Researcher: This site on a helix-turn-helix domain-containing protein mixes acidic side chains with hydrophobic ones and exposed backbone. How can an antibody Fv cover it without burying polar groups that have no partner?

The target sequence is: MRMTYEKSTDSAYIYFSKEKNNKIVKTISLNDDMTFNADIDENGNVIGIEILDFKETYGYIPKNIQVESLNDADSLKVYTPAEVAKILKVNSDTVRRYIRTGKIRASRVGKTYRITQKNIEEFLNSTLVK

The starting Fv is: VH: EVHLVESGGGLVQPGRSLRLSCAASGFTSRSDWMHWVRQAPGKGLEWVSDINYSGSSIGYADSVKGRFTVSRDNAKNSLYLQMNSLRGEDTAIYYCAKSTPRTRLPYRGPMNVWGQGTTVTVSS VL: DIQMTQSPILLSASVGDRVTITCRASQSIDYLLNWYQQRTNGSPRLLIYAADNLKSGVPSRFSGSGSGTDFTLTINSLQPDDEADYYCQQTYSEYSTTFGAGTRLEIK

Modelled complex:
Amino acid sequence: MRMTYEKSTDSAYIYFSKEKNNKIVKTISLNDDMTFNADIDENGNVIGIEILDFKETYGYIPKNIQVESLNDADSLKVYTPAEVAKILKVNSDTVRRYIRTGKIRASRVGKTYRITQKNIEEFLNSTLVK
Amino acid sequence: EVHLVESGGGLVQPGRSLRLSCAASGFTSRSDWMHWVRQAPGKGLEWVSDINYSGSSIGYADSVKGRFTVSRDNAKNSLYLQMNSLRGEDTAIYYCAKSTPRTRLPYRGPMNVWGQGTTVTVSS
Amino acid sequence: DIQMTQSPILLSASVGDRVTITCRASQSIDYLLNWYQQRTNGSPRLLIYAADNLKSGVPSRFSGSGSGTDFTLTINSLQPDDEADYYCQQTYSEYSTTFGAGTRLEIK
């Protein structure tokens, strides 16, 4: 996904397709002023959005699009010792030993350990080689 | 919402000049084209001229080229049509219209806002 | 210039009827065809843009179809307020835009 902005017309365009030269077969205006338009391909997919009067409407010129996960999966992503072993490329017995010795923080949930992404990162940071 | 109001019509003799104005109120965009469309008595719509926001693109119908000049003053939200060397066939109601064309395509857009029109009568 | 041939010139119909107005371009204009309504003593207003897109606020009994050279405006379940002149317009040309000659729709 990429976005372009043209200062001379105050227009922005958001491309959803990876192809630069998509064939537009239909355009639908999303508002009465026809300043917010969707381009549609032969399969009925929206392949781009045109936004006219961007600075006039929003008060700023577009620069970068940040993509944020709305699910804070870092706190919700938990791993088993076996999964952590795959990530660290070690034996799962080694990961369980690190948990027992306190090198890797983990929570006990039921009969097994759960390790968060943050716990893995803390371990890696604590073992950095200069 | 955009509103368009034309003025400057009247009775004028052949060969004379007349200047039409169109005042836009409400929000206008830098993508907008403004148009003059006329309608002779009992006849259909005829596109006369248009101009984009910057004035870098201007169009005229063949019937008016060299005699009519379109211009706009964006500070006043106004469109003008200077009509010189008027002829009987220029007698019509003159409408102001706005369109918002695609910036990625070379096509004119639909005329989604129209004024009420101003009448020009060219008669001796 | 791209010529737009509109038919019929005059159409007479009754409330509740389904009517069809056609517009033919002298060359392909893809889907860049608009339809306008003009009631007696009124200004034109946009009904349909890009061949088949209904302008916001226009009743759903209006519909458009076609591409290339042949286009159709259809009015289902005709109402008294639909008595008007109807115009097609091409917006394909970079140099000019062209209207059809118009269709007068009369309600009996």

Modeller: All structures and binding effects here are computed, not measured. Residues are numbered sequentially along each chain.

Researcher: Would heavy S31D, in CDR-H1, disrupt binding?

Modeller: Yes, predicted binding worsens. Neither the serine nor the aspartate version settles into a reliable pose, so contacts cannot explain why. The starting design remains the current lead.

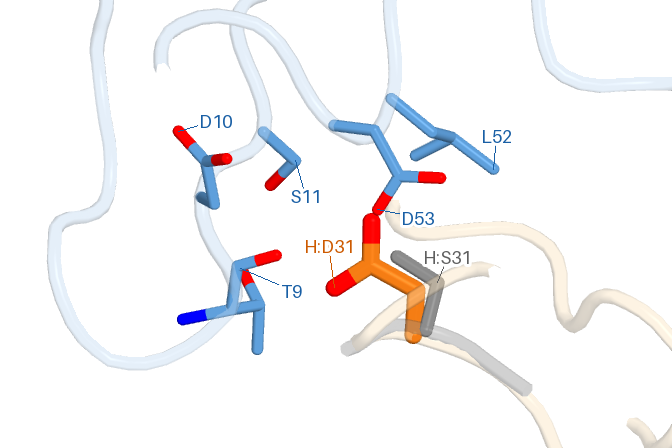
Heavy S31D near target Thr9, Leu52 and Asp53, with the old side chain gray, the new one orange and target residues blue. The close-ups each come from a single predicted structure, whose polar contacts are dashed; the discussion ignores those that don't recur across predictions.

Researcher: Is the heavy T100K variant, in CDR-H3, a worse binder than the current lead?

Modeller: No, it is predicted to be better, and it becomes the current lead. A definite pose emerges, with heavy Lys100 lying against target Thr35 and Leu52 and forming a salt bridge with target Asp53. Lysine probably supplies both the reach and the charge that threonine lacks.

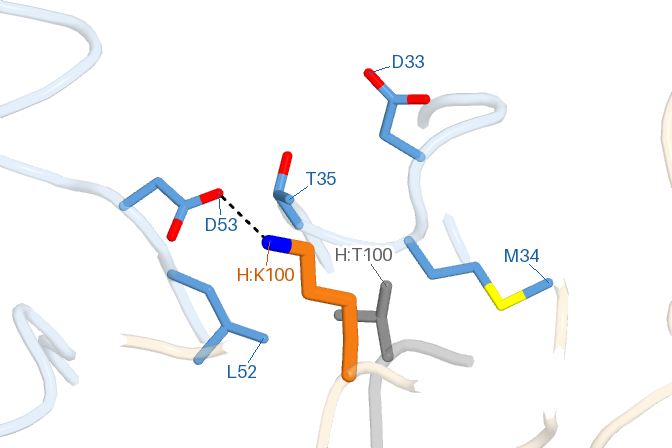
Heavy T100K with target Thr35, Leu52 and Asp53.

Researcher: Verdict on heavy S31G?

Modeller: Detrimental, by prediction. In the current lead, heavy Ser31 hydrogen-bonds to target Asp53. Glycine removes the hydroxyl, and the pose becomes uncertain. A small donor seems useful beside this carboxylate, which would also fit the earlier result with aspartate.

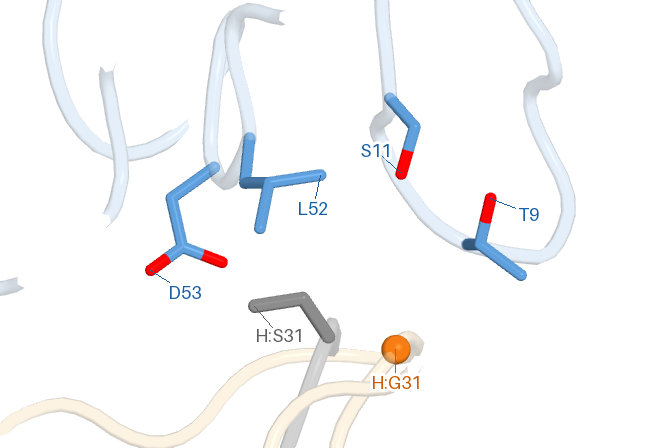
Heavy S31G with target Thr9, Leu52 and Asp53.

Researcher: Does heavy S29R, also in CDR-H1, improve recognition?

Modeller: No, predicted recognition is about the same. Serine's hydrogen bond to target Asp53 gives way to an arginine that rests against it and pairs with target Glu56. Heavy Phe27 loses its contact with that glutamate, so gains and losses may cancel. The current lead stays.

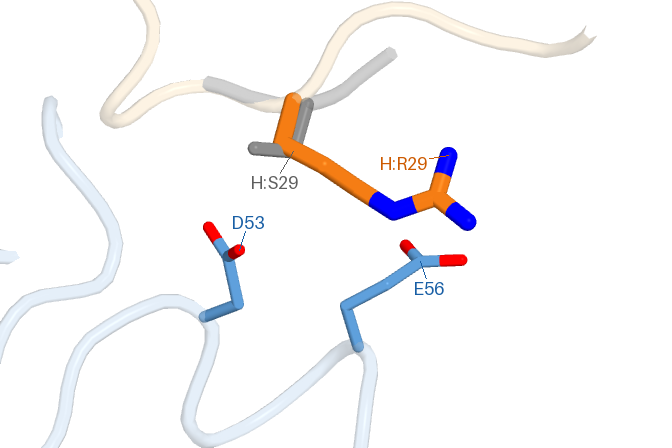
Heavy S29R with target Asp53 and Glu56.

Researcher: Does a variant combining heavy S29D, heavy S31R and light Y49L bind more tightly?

Modeller: No, less tightly in the prediction, and with no dependable pose. It gives up both serine hydrogen bonds to target Asp53, along with the framework tyrosine that touches target Ser29 and Met34. The new aspartate might also repel nearby acids, but no single edit can be blamed.

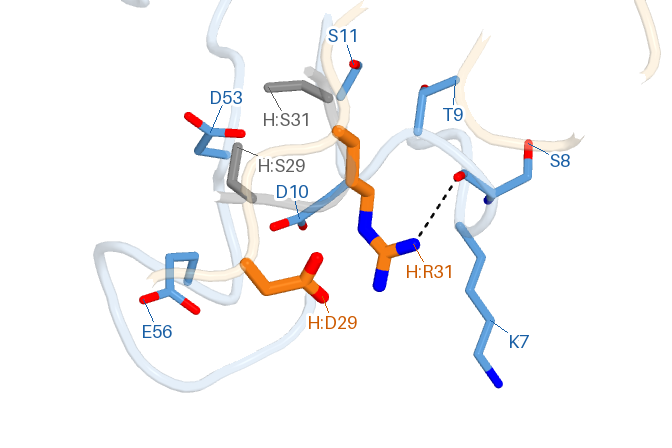
Heavy S31R and S29D near target Thr9, Asp53 and Glu56.

Researcher: Heavy S29R, R30S and K100R together: keep or toss?

Modeller: Toss; predicted binding worsens and the pose is unresolved. In the current lead, heavy Arg30 lies against target Thr9 and Asp10, while heavy Lys100 pairs with target Asp53. Since S29R alone is neutral, suspicion falls on the other two edits or on the combination.

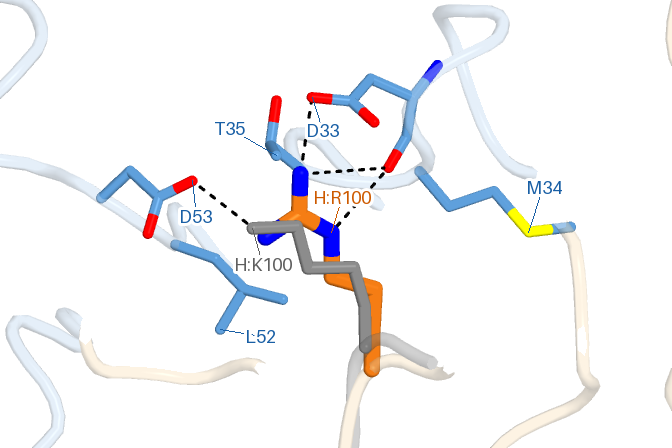
Heavy K100R with target Thr35, Leu52 and Asp53.

Researcher: Would heavy R102Y, in CDR-H3, disrupt binding?

Modeller: No, modelled binding looks undisturbed. Arginine hydrogen-bonds to target Thr27 and forms salt bridges with target Asp39 and Glu50, whereas tyrosine keeps only packing against Thr27. Its broad ring, with some rearrangement of neighbouring contacts, may compensate. The current lead retains arginine.

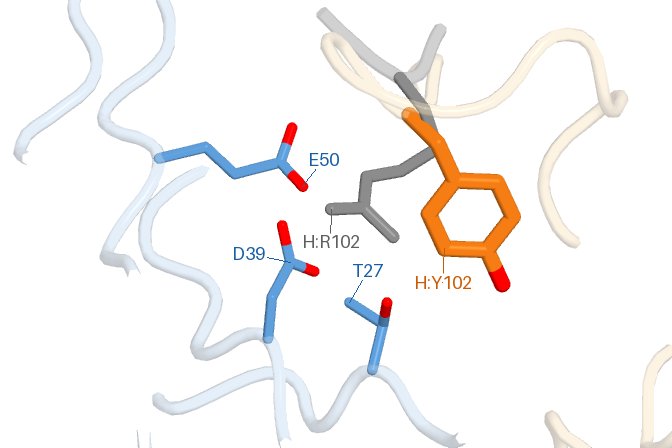
Heavy R102Y with target Thr27, Asp39 and Glu50.

Researcher: Is the light Y31F variant, in CDR-L1, a worse binder than the current lead?

Modeller: No, it is predicted to be far better, and it takes over as the current lead. Both rings cover target Ile24, Val25, Lys26 and Thr27, but phenylalanine drops the hydrogen bond to Thr27. Perhaps that bond never repays the cost of stripping water from the hydroxyl. CDR-H3 adjusts too, with heavy Thr103 meeting target Tyr13 and heavy Arg104 bonding to the backbone of target Ile47.

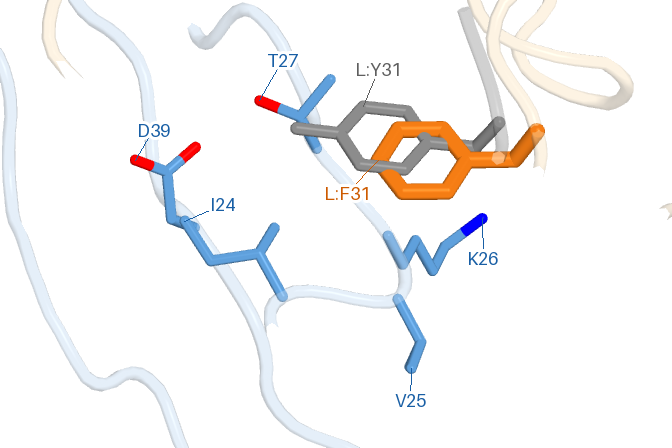
Light Y31F with target Ile24, Val25, Lys26 and Thr27.

Researcher: Verdict on light N53S, in CDR-L2?

Modeller: Beneficial in the prediction, so it joins the current lead. Asparagine hydrogen-bonds to target Lys26 and the backbone of target Thr27, while serine keeps only the backbone bond. Light Lys55 also gains a salt bridge with target Asp32. The smaller side chain may let the loop sit more comfortably.

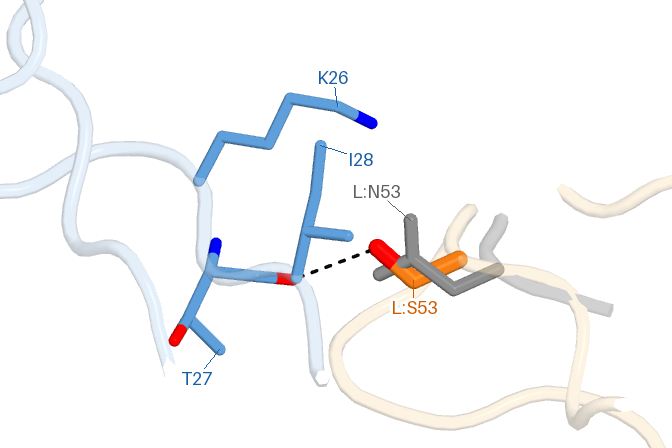
Light N53S with target Lys26, Thr27 and Ile28.

Researcher: Do heavy S29R, heavy P101F and light S96H together improve recognition?

Modeller: Yes, predicted recognition improves, and the current lead takes all three. Heavy Arg29 again pairs with target Glu56. In CDR-H3, proline only grazes target Glu50 and Leu52, whereas phenylalanine lies against target Thr9 and Ser11. Heavy Ser31 gains a backbone hydrogen bond with target Thr9. Light position 96, in CDR-L3, makes no lasting contact either way. The new ring is a plausible contributor, but no variant isolates it.

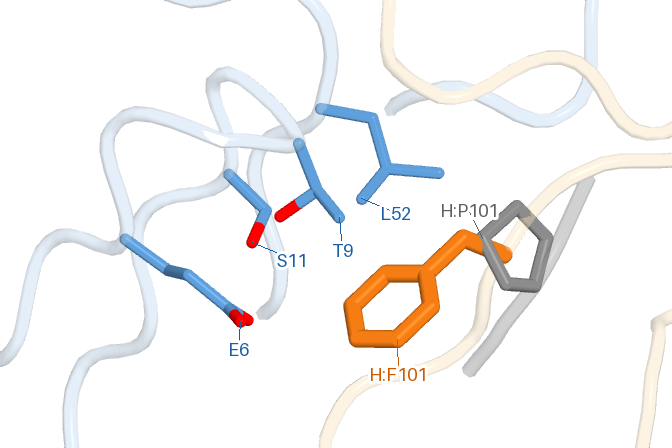
Heavy P101F with target Thr9, Ser11 and Leu52.

Researcher: Does the light Y49R variant bind more tightly?

Modeller: No, it is expected to bind less tightly. Tyrosine covers target Ile28, Ser29 and Met34 and hydrogen-bonds to the Ser29 backbone. Arginine retains only Met34, and light Ser53 and Lys55 lose their bonds to the target backbone. The ring seems to brace this region, and the earlier leucine would lack that shape too.

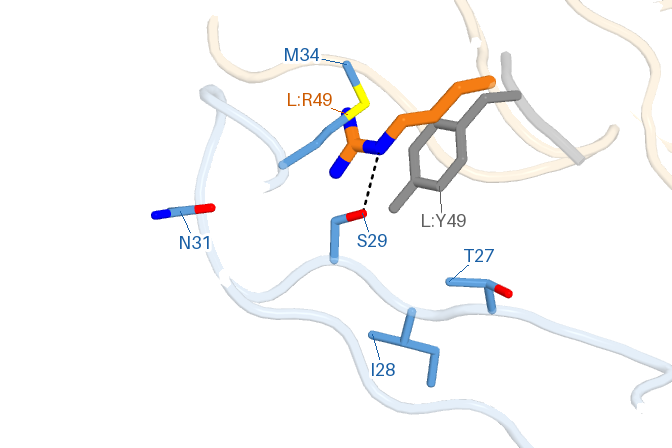
Light Y49R with target Ile28, Ser29 and Met34.

Researcher: Heavy R102V: keep or toss?

Modeller: Toss; predicted binding is far worse. Valine only brushes target Glu50, losing arginine's two salt bridges, its hydrogen bond to target Thr27 and its packing on target Asn37. Because tyrosine is tolerated on an earlier lead, charge alone is an unlikely explanation. The position probably needs a large side chain that reaches Thr27.

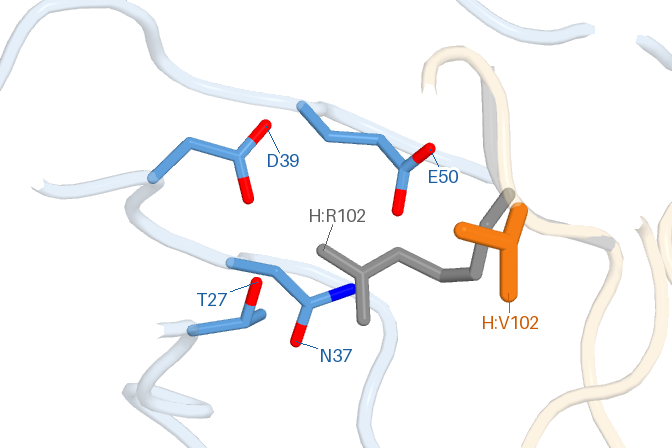
Heavy R102V with target Thr27, Asn37, Asp39 and Glu50.

Researcher: Would heavy Y107R, light K55Y and light Y95T together disrupt binding?

Modeller: No, computed binding is about the same, so none is carried forward. Heavy position 107 and light position 95 have no persistent target contacts before or after. Light Tyr55, in CDR-L2, loses the salt bridge to target Asp32 but keeps the bond to its backbone and the packing on target Met34. Those may matter more than the charge.

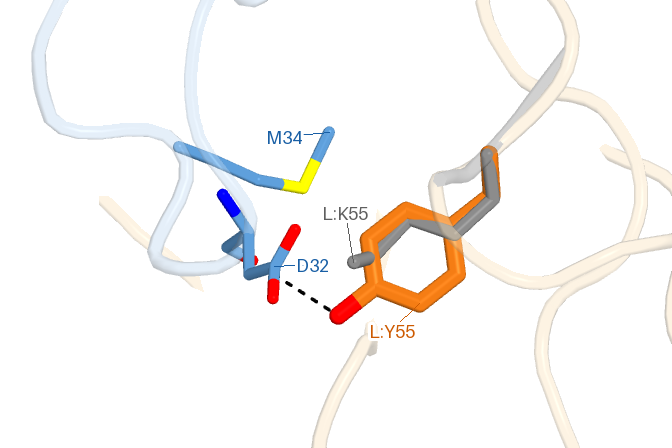
Light K55Y with target Asp32 and Met34.

Researcher: Is the heavy T103K variant, in CDR-H3, a worse binder than the current lead?

Modeller: No, it is predicted to be equivalent. Threonine's side-chain hydrogen bond to target Glu50 disappears, but the bond from its backbone and the packing on target Tyr13 survive, which apparently suffices. Lysine forms no salt bridge, and threonine stays.

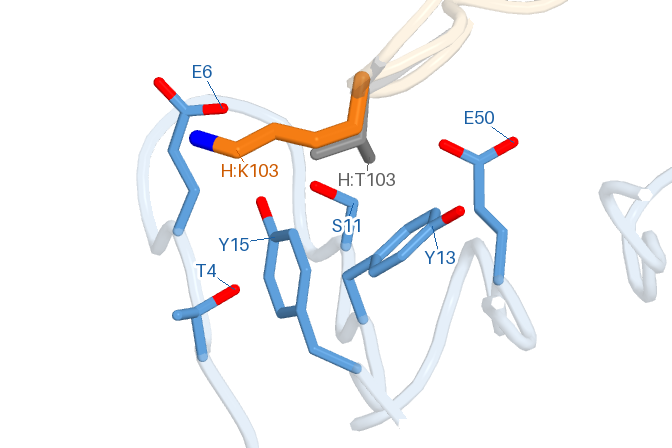
Heavy T103K with target Tyr13, Tyr15 and Glu50.

Researcher: Verdict on light D52N, in CDR-L2?

Modeller: Neutral, by prediction. Aspartate forms a salt bridge with target Lys26, which asparagine hardly reaches, and the pairing of light Lys55 with target Asp32 also lapses. These ion pairs may be worth little more than contact with water. Aspartate stays.

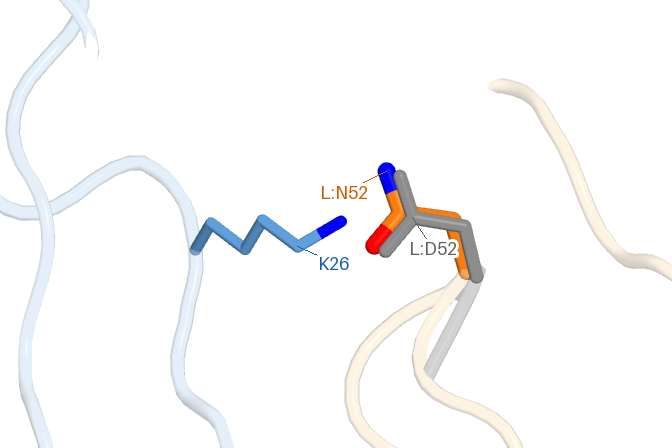
Light D52N with target Lys26.

Researcher: Which design is best overall?

Modeller: The one carrying heavy S29R, T100K and P101F with light Y31F, N53S and S96H. It has a confidently modelled interface and is predicted to bind far better than the start.

Its sequence is: VH: EVHLVESGGGLVQPGRSLRLSCAASGFTRRSDWMHWVRQAPGKGLEWVSDINYSGSSIGYADSVKGRFTVSRDNAKNSLYLQMNSLRGEDTAIYYCAKSKFRTRLPYRGPMNVWGQGTTVTVSS VL: DIQMTQSPILLSASVGDRVTITCRASQSIDFLLNWYQQRTNGSPRLLIYAADSLKSGVPSRFSGSGSGTDFTLTINSLQPDDEADYYCQQTYSEYHTTFGAGTRLEIK

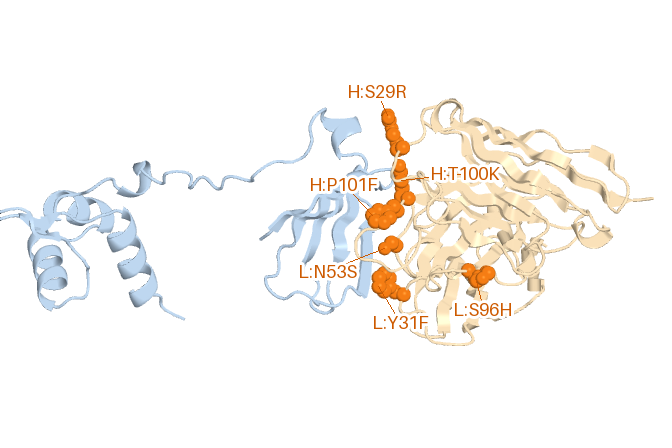
The final complex, with the target pale blue, the binder pale orange and side chains that differ from the start as orange spheres.

Researcher: What does this target want from a binder?

Modeller: On the heavy chain, the predictions favor lysine at 100 and a small hydrogen-bond donor at 31, both facing target Asp53. Position 102 needs reach, with arginine spanning target Thr27, Asp39 and Glu50. Arginine at 29 and phenylalanine at 101 fit, though their separate benefits are unproven.

On the light chain, they favor phenylalanine at 31 over the stretch around target Ile24, tyrosine at 49 against target Ile28 and Met34, and a compact serine at 53 bonding to the target backbone.

They argue against aspartate or glycine at heavy 31, a short side chain at heavy 102, arginine at light 49 and a hydroxyl on the ring at light 31. Extra polar contacts are not automatically gains, since several can be lost here at no predicted cost.